# Tuning a helical minibinder against a Mu-like prophage protein

The starting design is a 74-residue minibinder with three helices, the first and third of which lie against a largely helical surface. Its target is a Mu-like prophage FluMu N-terminal domain-containing protein from Zooshikellaceae, possibly just one domain of it.

Target sequence: MPEGYLIRSKQSPGFRRCNRYFPYEGITIPTNELDADTLATLKAEPRLIIKHGEFEGLAEEVEINKTTPDALEDIIEVIGMLDANHNEDDWAKDGKPKVEAIEGLLGKDVSAAQRNQAWAEYQQRVK

Starting binder: SRRALRRAFRRKMNRLFAMELSMEEFEREHERARRELMEEFGGSVPAEEIERLMRLGYAFFERQYARRLRRAAQ

Backbone model:
Amino acid sequence: MPEGYLIRSKQSPGFRRCNRYFPYEGITIPTNELDADTLATLKAEPRLIIKHGEFEGLAEEVEINKTTPDALEDIIEVIGMLDANHNEDDWAKDGKPKVEAIEGLLGKDVSAAQRNQAWAEYQQRVK
Amino acid sequence: SRRALRRAFRRKMNRLFAMELSMEEFEREHERARRELMEEFGGSVPAEEIERLMRLGYAFFERQYARRLRRAAQ
């Protein structure tokens, strides 16, 4: 079984660090995919729990991060919660929801294009 | 239906968000809400979708709770 790291976020649903998303449920990353500098940064992060060991299913982590049709609906749901519970820190000056606010709540990478698509769809639904 | 589920989810979560609950109180109410949604929608919507929505609600509460603590510290 390949060696790697099980890395969990202490905060739900997760957050991004070092260009990777770390869910509350945890992910496993092979030892050979983390260089020493990245690993040191992650070990210093107080919001992460890191365990070293041998883990099955390491190759399957890539598939878990793929965008699905339900992912667009989840972005729309997050936008709805941000809209119903407005806080100025979650909204850009142009009136769109901030990408990082959505990413923080979903625990996944969200592109500006996905945010724009979800925002447009949300606005159409609430008319 | 999935639309009805999302509407019920929003209603339950927004009620809890307005109450300024402690983390312990929210965890109890969140679990109660999860059970209620499973009872009402579990036969018509995959349980995974209900669980995913409940995780989003939890994350949103944590964000609001952290903001409340930061404001209190100022």

On helix 1, the binder's R2, R6 and R10 form salt bridges with an acidic stretch of the target that includes D70, D74 and E77. Binder F9 and F17 rest on target M81, and binder N14 hydrogen bonds to target N85. Helix 3 lays L53, L56, A59 and F60 along the target, with R52 pairing with target D74, and R63 and R67 with target D90.

All the structures and binding effects here are computed, and none has been measured. Each variant is compared with the baseline, the best design up to that point.

## A18->P

What does proline do in helix 1? Predicted affinity is lower. Neither residue keeps a contact with the target, but binder N14 loses its hydrogen bond to target N85, even as helix 3 picks up contacts. Proline cannot donate a backbone hydrogen bond, so it may disturb the helix around N14.

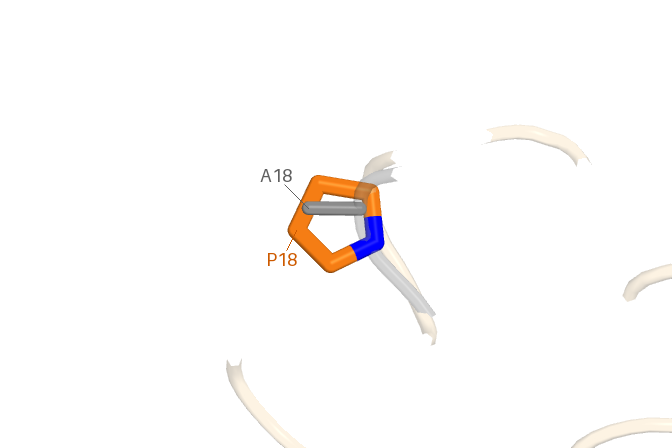
A18->P with the old binder laid onto the new pose, the old side chain gray and the new one orange; target residues, blue in these close-ups, are too distant to appear. In every panel, a dashed line is a polar contact in that particular model; only those that persist from model to model count as bonds in the text.

## Q64->L

How does leucine fare in place of this helix 3 glutamine? The modelled interaction gets weaker. Glutamine only grazes target N85, while leucine packs against it, and binder L56 gains contact with target M81 and L105. However, the bond from binder N14 to N85 disappears again. The extra packing may be a poor trade for that polar contact.

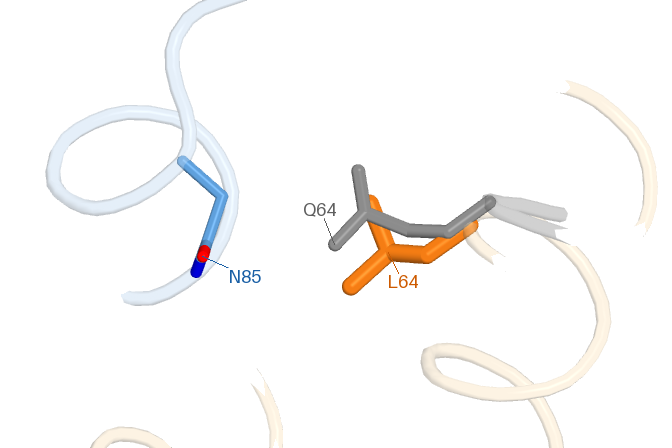
Q64->L beside target N85.

## F60->I

Can isoleucine stand in for phenylalanine on helix 3? The result is a large predicted loss. F60 nestles among target M81, L82, N85 and L105, and with isoleucine the binder has no reliable placement. Both residues are hydrophobic, so the broad ring probably fills this patch in a way a shorter, branched chain cannot.

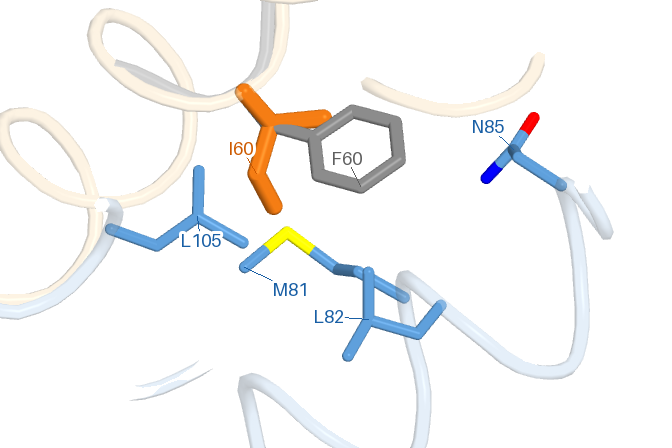
F60->I laid onto the baseline pose, with target M81, L82, N85 and L105.

## A59->Y

What happens when the neighboring alanine becomes tyrosine? The variant ranks far lower. A59 sits against target L105, whereas the tyrosine version cannot be docked with confidence. A likely explanation is that there is room here for a methyl group but too little for a ring.

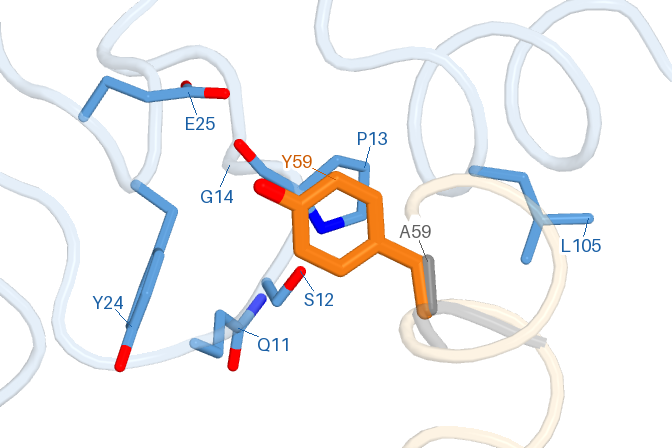
A59->Y laid onto the baseline pose, with target residues including S12, P13, Y24 and L105.

## F9->M

How does methionine compare with this helix 1 phenylalanine? It is expected to reduce affinity. F9 lies across target E77 and M81, and the variant's position on the target is uncertain. Methionine keeps the greasy character, but its flexible chain may be a poorer support than a flat, rigid ring.

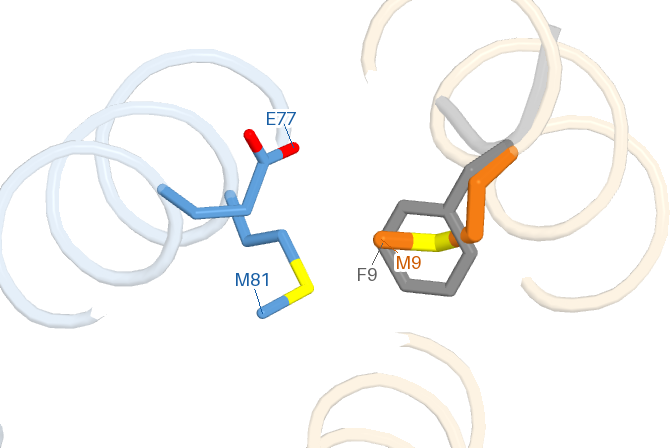
F9->M laid onto the baseline pose, with target E77 and M81.

## R10->K

Does it matter which positive residue sits here on helix 1? Lysine ranks lower than arginine. R10 both leans on target E77 and forms a salt bridge with it, while the lysine variant yields no trustworthy pose. Since the charge is unchanged, the difference may lie in side-chain shape or hydrogen-bond geometry.

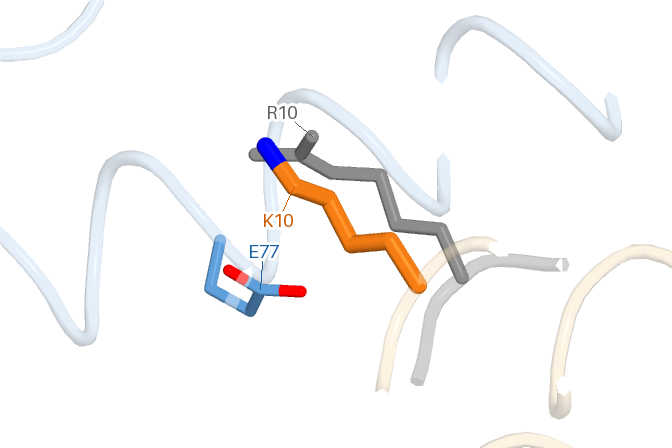
R10->K beside target E77.

## F60->D

What about aspartate at position 60? Predicted affinity is much lower. The ring's packing against target M81, L82 and L105 gives way to an unresolved binding mode. Aspartate is small and costly to strip of water, which probably makes it a poor match for these nonpolar side chains.

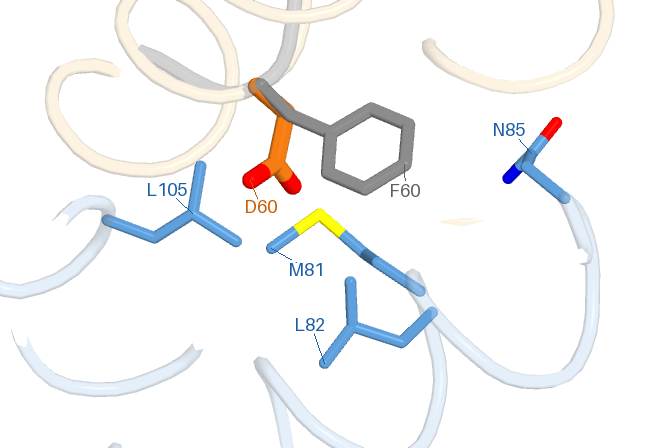
F60->D laid onto the baseline pose, with target M81, L82, N85 and L105.

## R10->G

What if position 10 has no side chain? The modelled interaction gets far weaker, and no dependable pose emerges. Glycine offers nothing to replace arginine's contacts with target E77. It also tends to loosen helices, so the loss may reflect both an empty spot at the interface and a less stable helix 1.

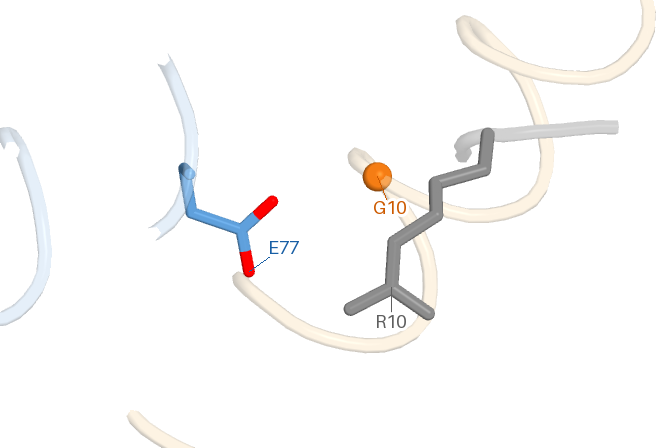
R10->G beside target E77.

## R63->Y

How does tyrosine do in place of this helix 3 arginine? Predicted affinity is higher, and the variant becomes the baseline. Arginine forms a salt bridge with target D90 and rests on A101 and L105. Tyrosine hydrogen bonds to D90 and packs against both D90 and L105.

A rigid ring with a polar tip plausibly suits this border between hydrophobic and acidic surface. The predicted gain comes even though binder R6 loses its salt bridge to target D74 and binder L56 slips off target L106.

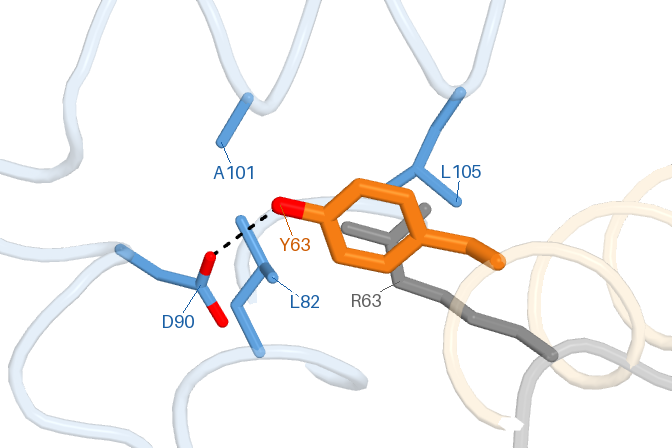
R63->Y among target L82, D90, A101 and L105.

## Y63->V

Can valine take over the same position? It brings a predicted loss. Valine only brushes target L105 and gives up tyrosine's hydrogen bond and packing with D90. Binder L53 and L56 also lose contact with target E77 and D74, respectively. Position 63 seems to need reach and a polar end, which arginine and tyrosine both supply.

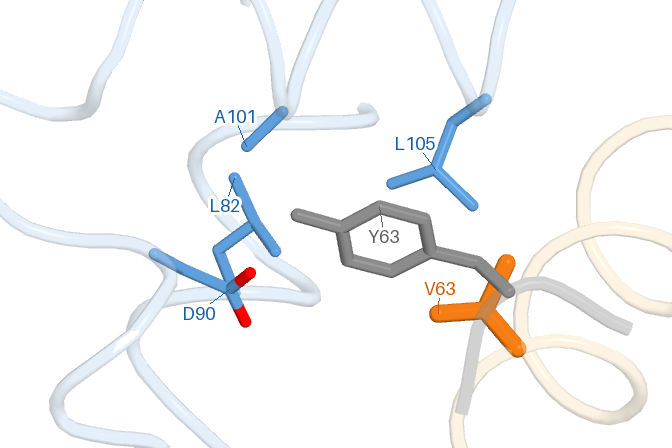
Y63->V among target L82, D90, A101 and L105.

## R67->Y

What does tyrosine do one turn further along helix 3? It is expected to reduce affinity sharply. R67 rests on target N87 and pairs with D90, while the variant has no well-defined placement. This acidic loop probably favors a flexible positive side chain, so the swap that helps at position 63 does not transfer.

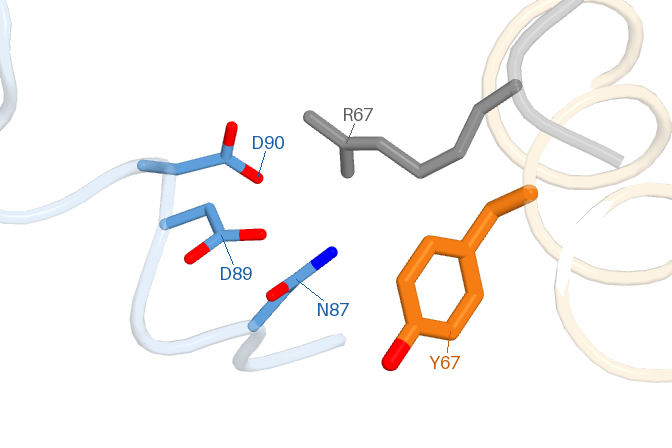
R67->Y near target N87, D89 and D90.

## N14->M

How does methionine fare in place of this helix 1 asparagine? It ranks much lower. N14 hydrogen bonds to target N85, and with methionine the complex becomes uncertain. The longer, nonpolar chain cannot reproduce the pairing of two amides, which may be what holds this part of the helix in position.

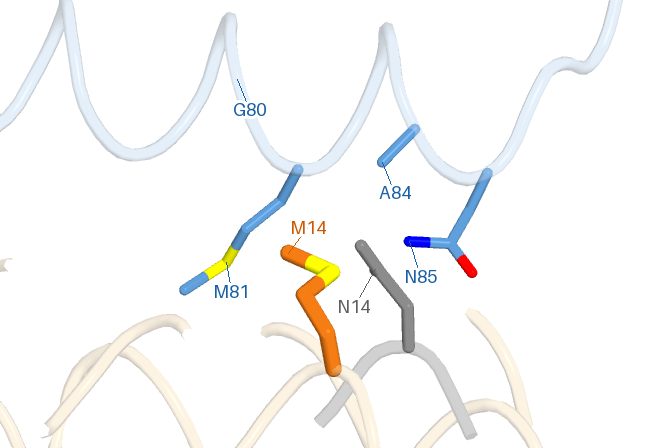
N14->M near target G80, M81, A84 and N85.

## H30->G

What does glycine do in helix 2? Predicted affinity is about the same, so histidine stays. In the baseline, H30 touches target P13, a contact glycine lacks. Meanwhile binder R6 gains contacts with target E73 and D74. Either the P13 contact contributes little or those gains offset its loss.

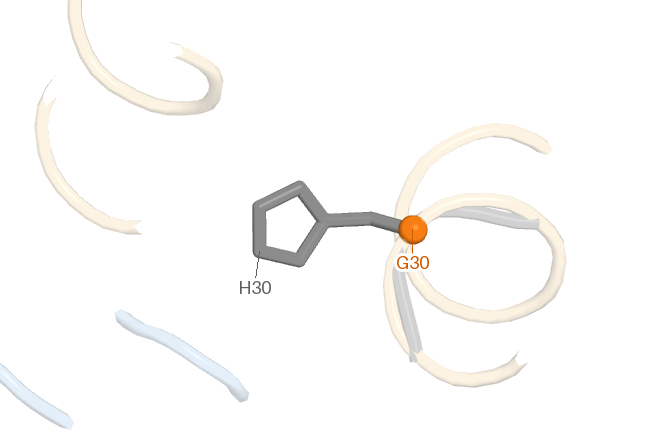
H30->G with the old binder laid onto the new pose, and no target residue near enough to be drawn.

## F60->R

How does arginine do at position 60? The predicted loss is large, and the binder finds no convincing pose. Arginine has bulk, but it brings a charge to the spot where phenylalanine meets target M81, L82 and L105. Together with isoleucine and aspartate, it suggests that this site needs both size and nonpolar character.

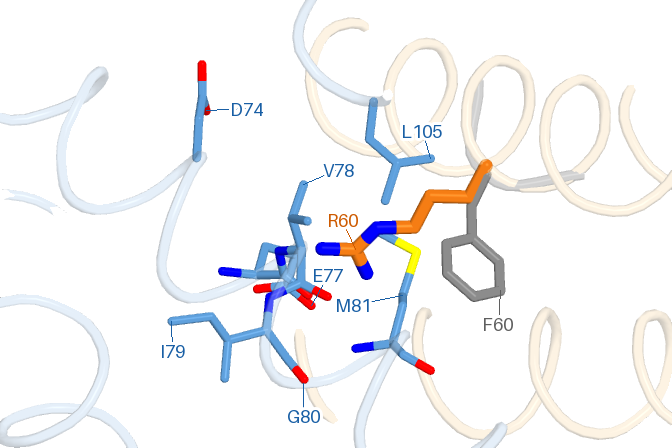
F60->R laid onto the baseline pose, with target residues including E77, V78, M81 and L105.

## N14->R

And arginine at position 14? The modelled interaction gets much weaker. Asparagine's bond to target N85 gives way to a complex that cannot be placed reliably. Arginine can donate hydrogen bonds, but like methionine it is long, so a compact polar side chain may be what fits here.

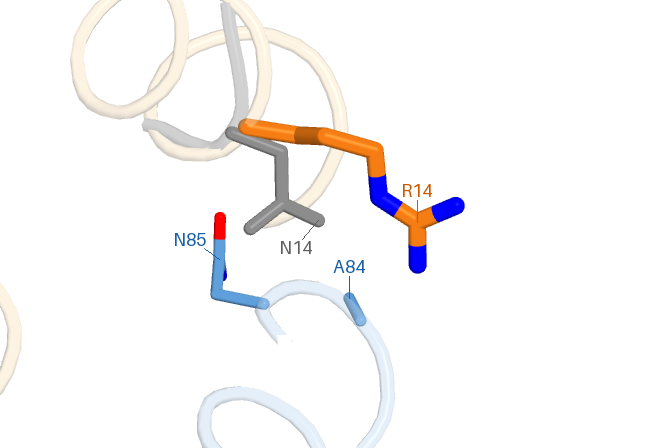
N14->R laid onto the baseline pose, with target A84 and N85.

## R3->E

What does reversing a charge near the start of helix 1 do? It is expected to enhance affinity, and E3 joins Y63 in the baseline. Neither residue holds a steady target contact, so contacts do not explain the result.

Electrostatics might: in the starting design, R3 lies near the like-charged target R125. Glutamate is also generally favorable at a helix's N-terminal end, and it could ease repulsion among the binder's own arginines.

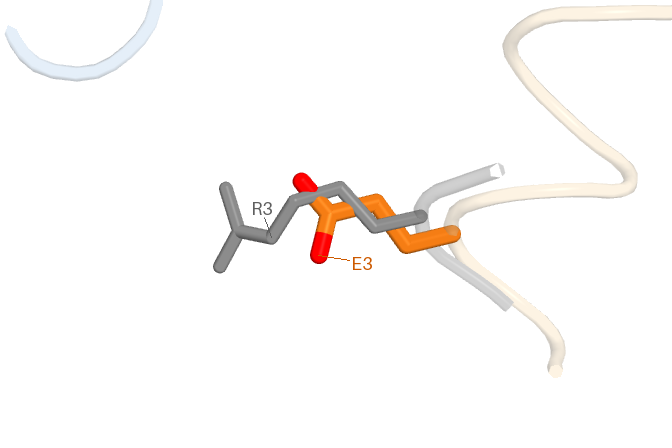
R3->E, with no target residue near enough to be drawn.

## R10->H

How does histidine fare at position 10? The variant ranks higher and becomes the baseline. Arginine's salt bridge and packing with target E77 give way to a hydrogen bond to E77 and packing on M81. A compact, polar ring may suit a spot between an acid and a methionine.

The whole pose shifts as well, so the predicted gain may not be purely local. Binder F9 moves from target E77 to M81, binder Y63 reaches target A101, and binder R6 comes near the like-charged target R125.

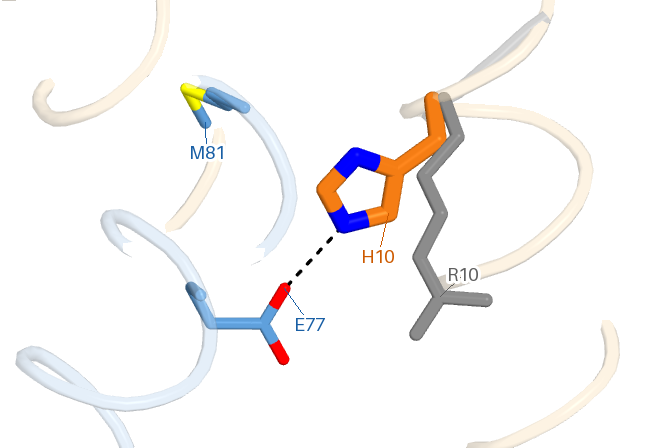
R10->H with the old binder laid onto the new pose, beside target E77 and M81.

## H10->E

What happens with glutamate at that position? Predicted affinity is essentially unchanged, and histidine is kept. Glutamate gives up the hydrogen bond and the M81 packing and puts a negative charge near target E77, while binder F9 returns from M81 to E77. The contacts do not explain why this is tolerated, but the tie suggests that position 10 does not require a salt bridge.

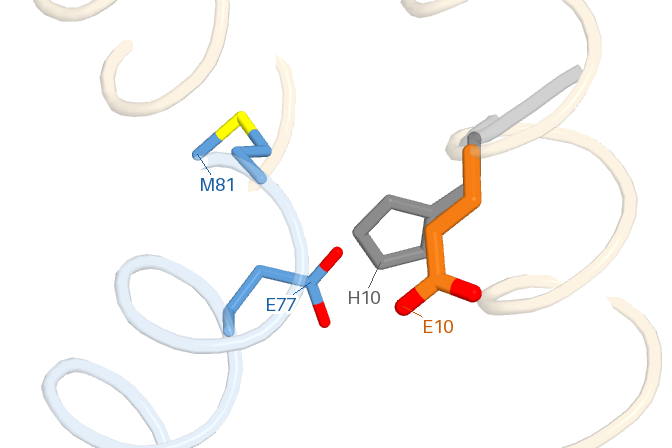
H10->E beside target E77 and M81.

## What this target wants from a binder

The best design carries R3->E, R10->H and R63->Y. It ranks far higher than the starting design, and its interface is predicted with confidence.

Best binder: SREALRRAFHRKMNRLFAMELSMEEFEREHERARRELMEEFGGSVPAEEIERLMRLGYAFFEYQYARRLRRAAQ

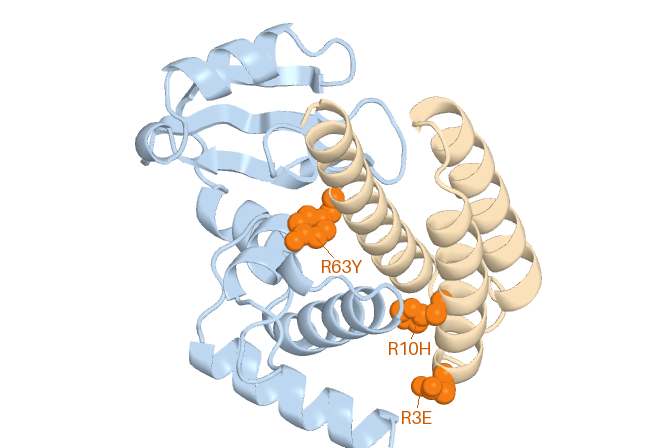
The whole final complex, with the target pale blue, the binder pale orange and the side chains that differ from the start shown as orange spheres.

The predictions favor an aromatic center. Binder F60 covers target M81, L82, N85 and L105, and every replacement tried there brings a large predicted loss. Binder F9, H10 and F17 also gather around M81, with phenylalanine preferred over methionine at position 9. Position 59 does better with alanine than with a bulky ring.

Around that center, the models favor well-fitted polar groups: a short asparagine at binder position 14 for target N85, tyrosine at 63 to span target D90, A101 and L105, and arginine at 67 for target N87 and D90. Position 10 does best with histidine or glutamate, and position 3 prefers glutamate to arginine despite making no steady contact.

In the final model, salt bridges line the rim, joining binder R6, R52, E62 and R71 to target E77, D74, R16 and D89, respectively. Binder L53 and L56 rest along the target's acidic helix. None of these positions is mutated here, so their individual worth is unknown.

The predictions argue against shrinking or charging F60, lengthening N14, shortening Y63 or swapping R67 for tyrosine. They also disfavor lysine or glycine at position 10, proline at 18 and leucine at 64. Although much of this target surface is acidic, two of the retained mutations remove an arginine that forms a salt bridge, so side-chain fit appears to matter as much as opposite charge.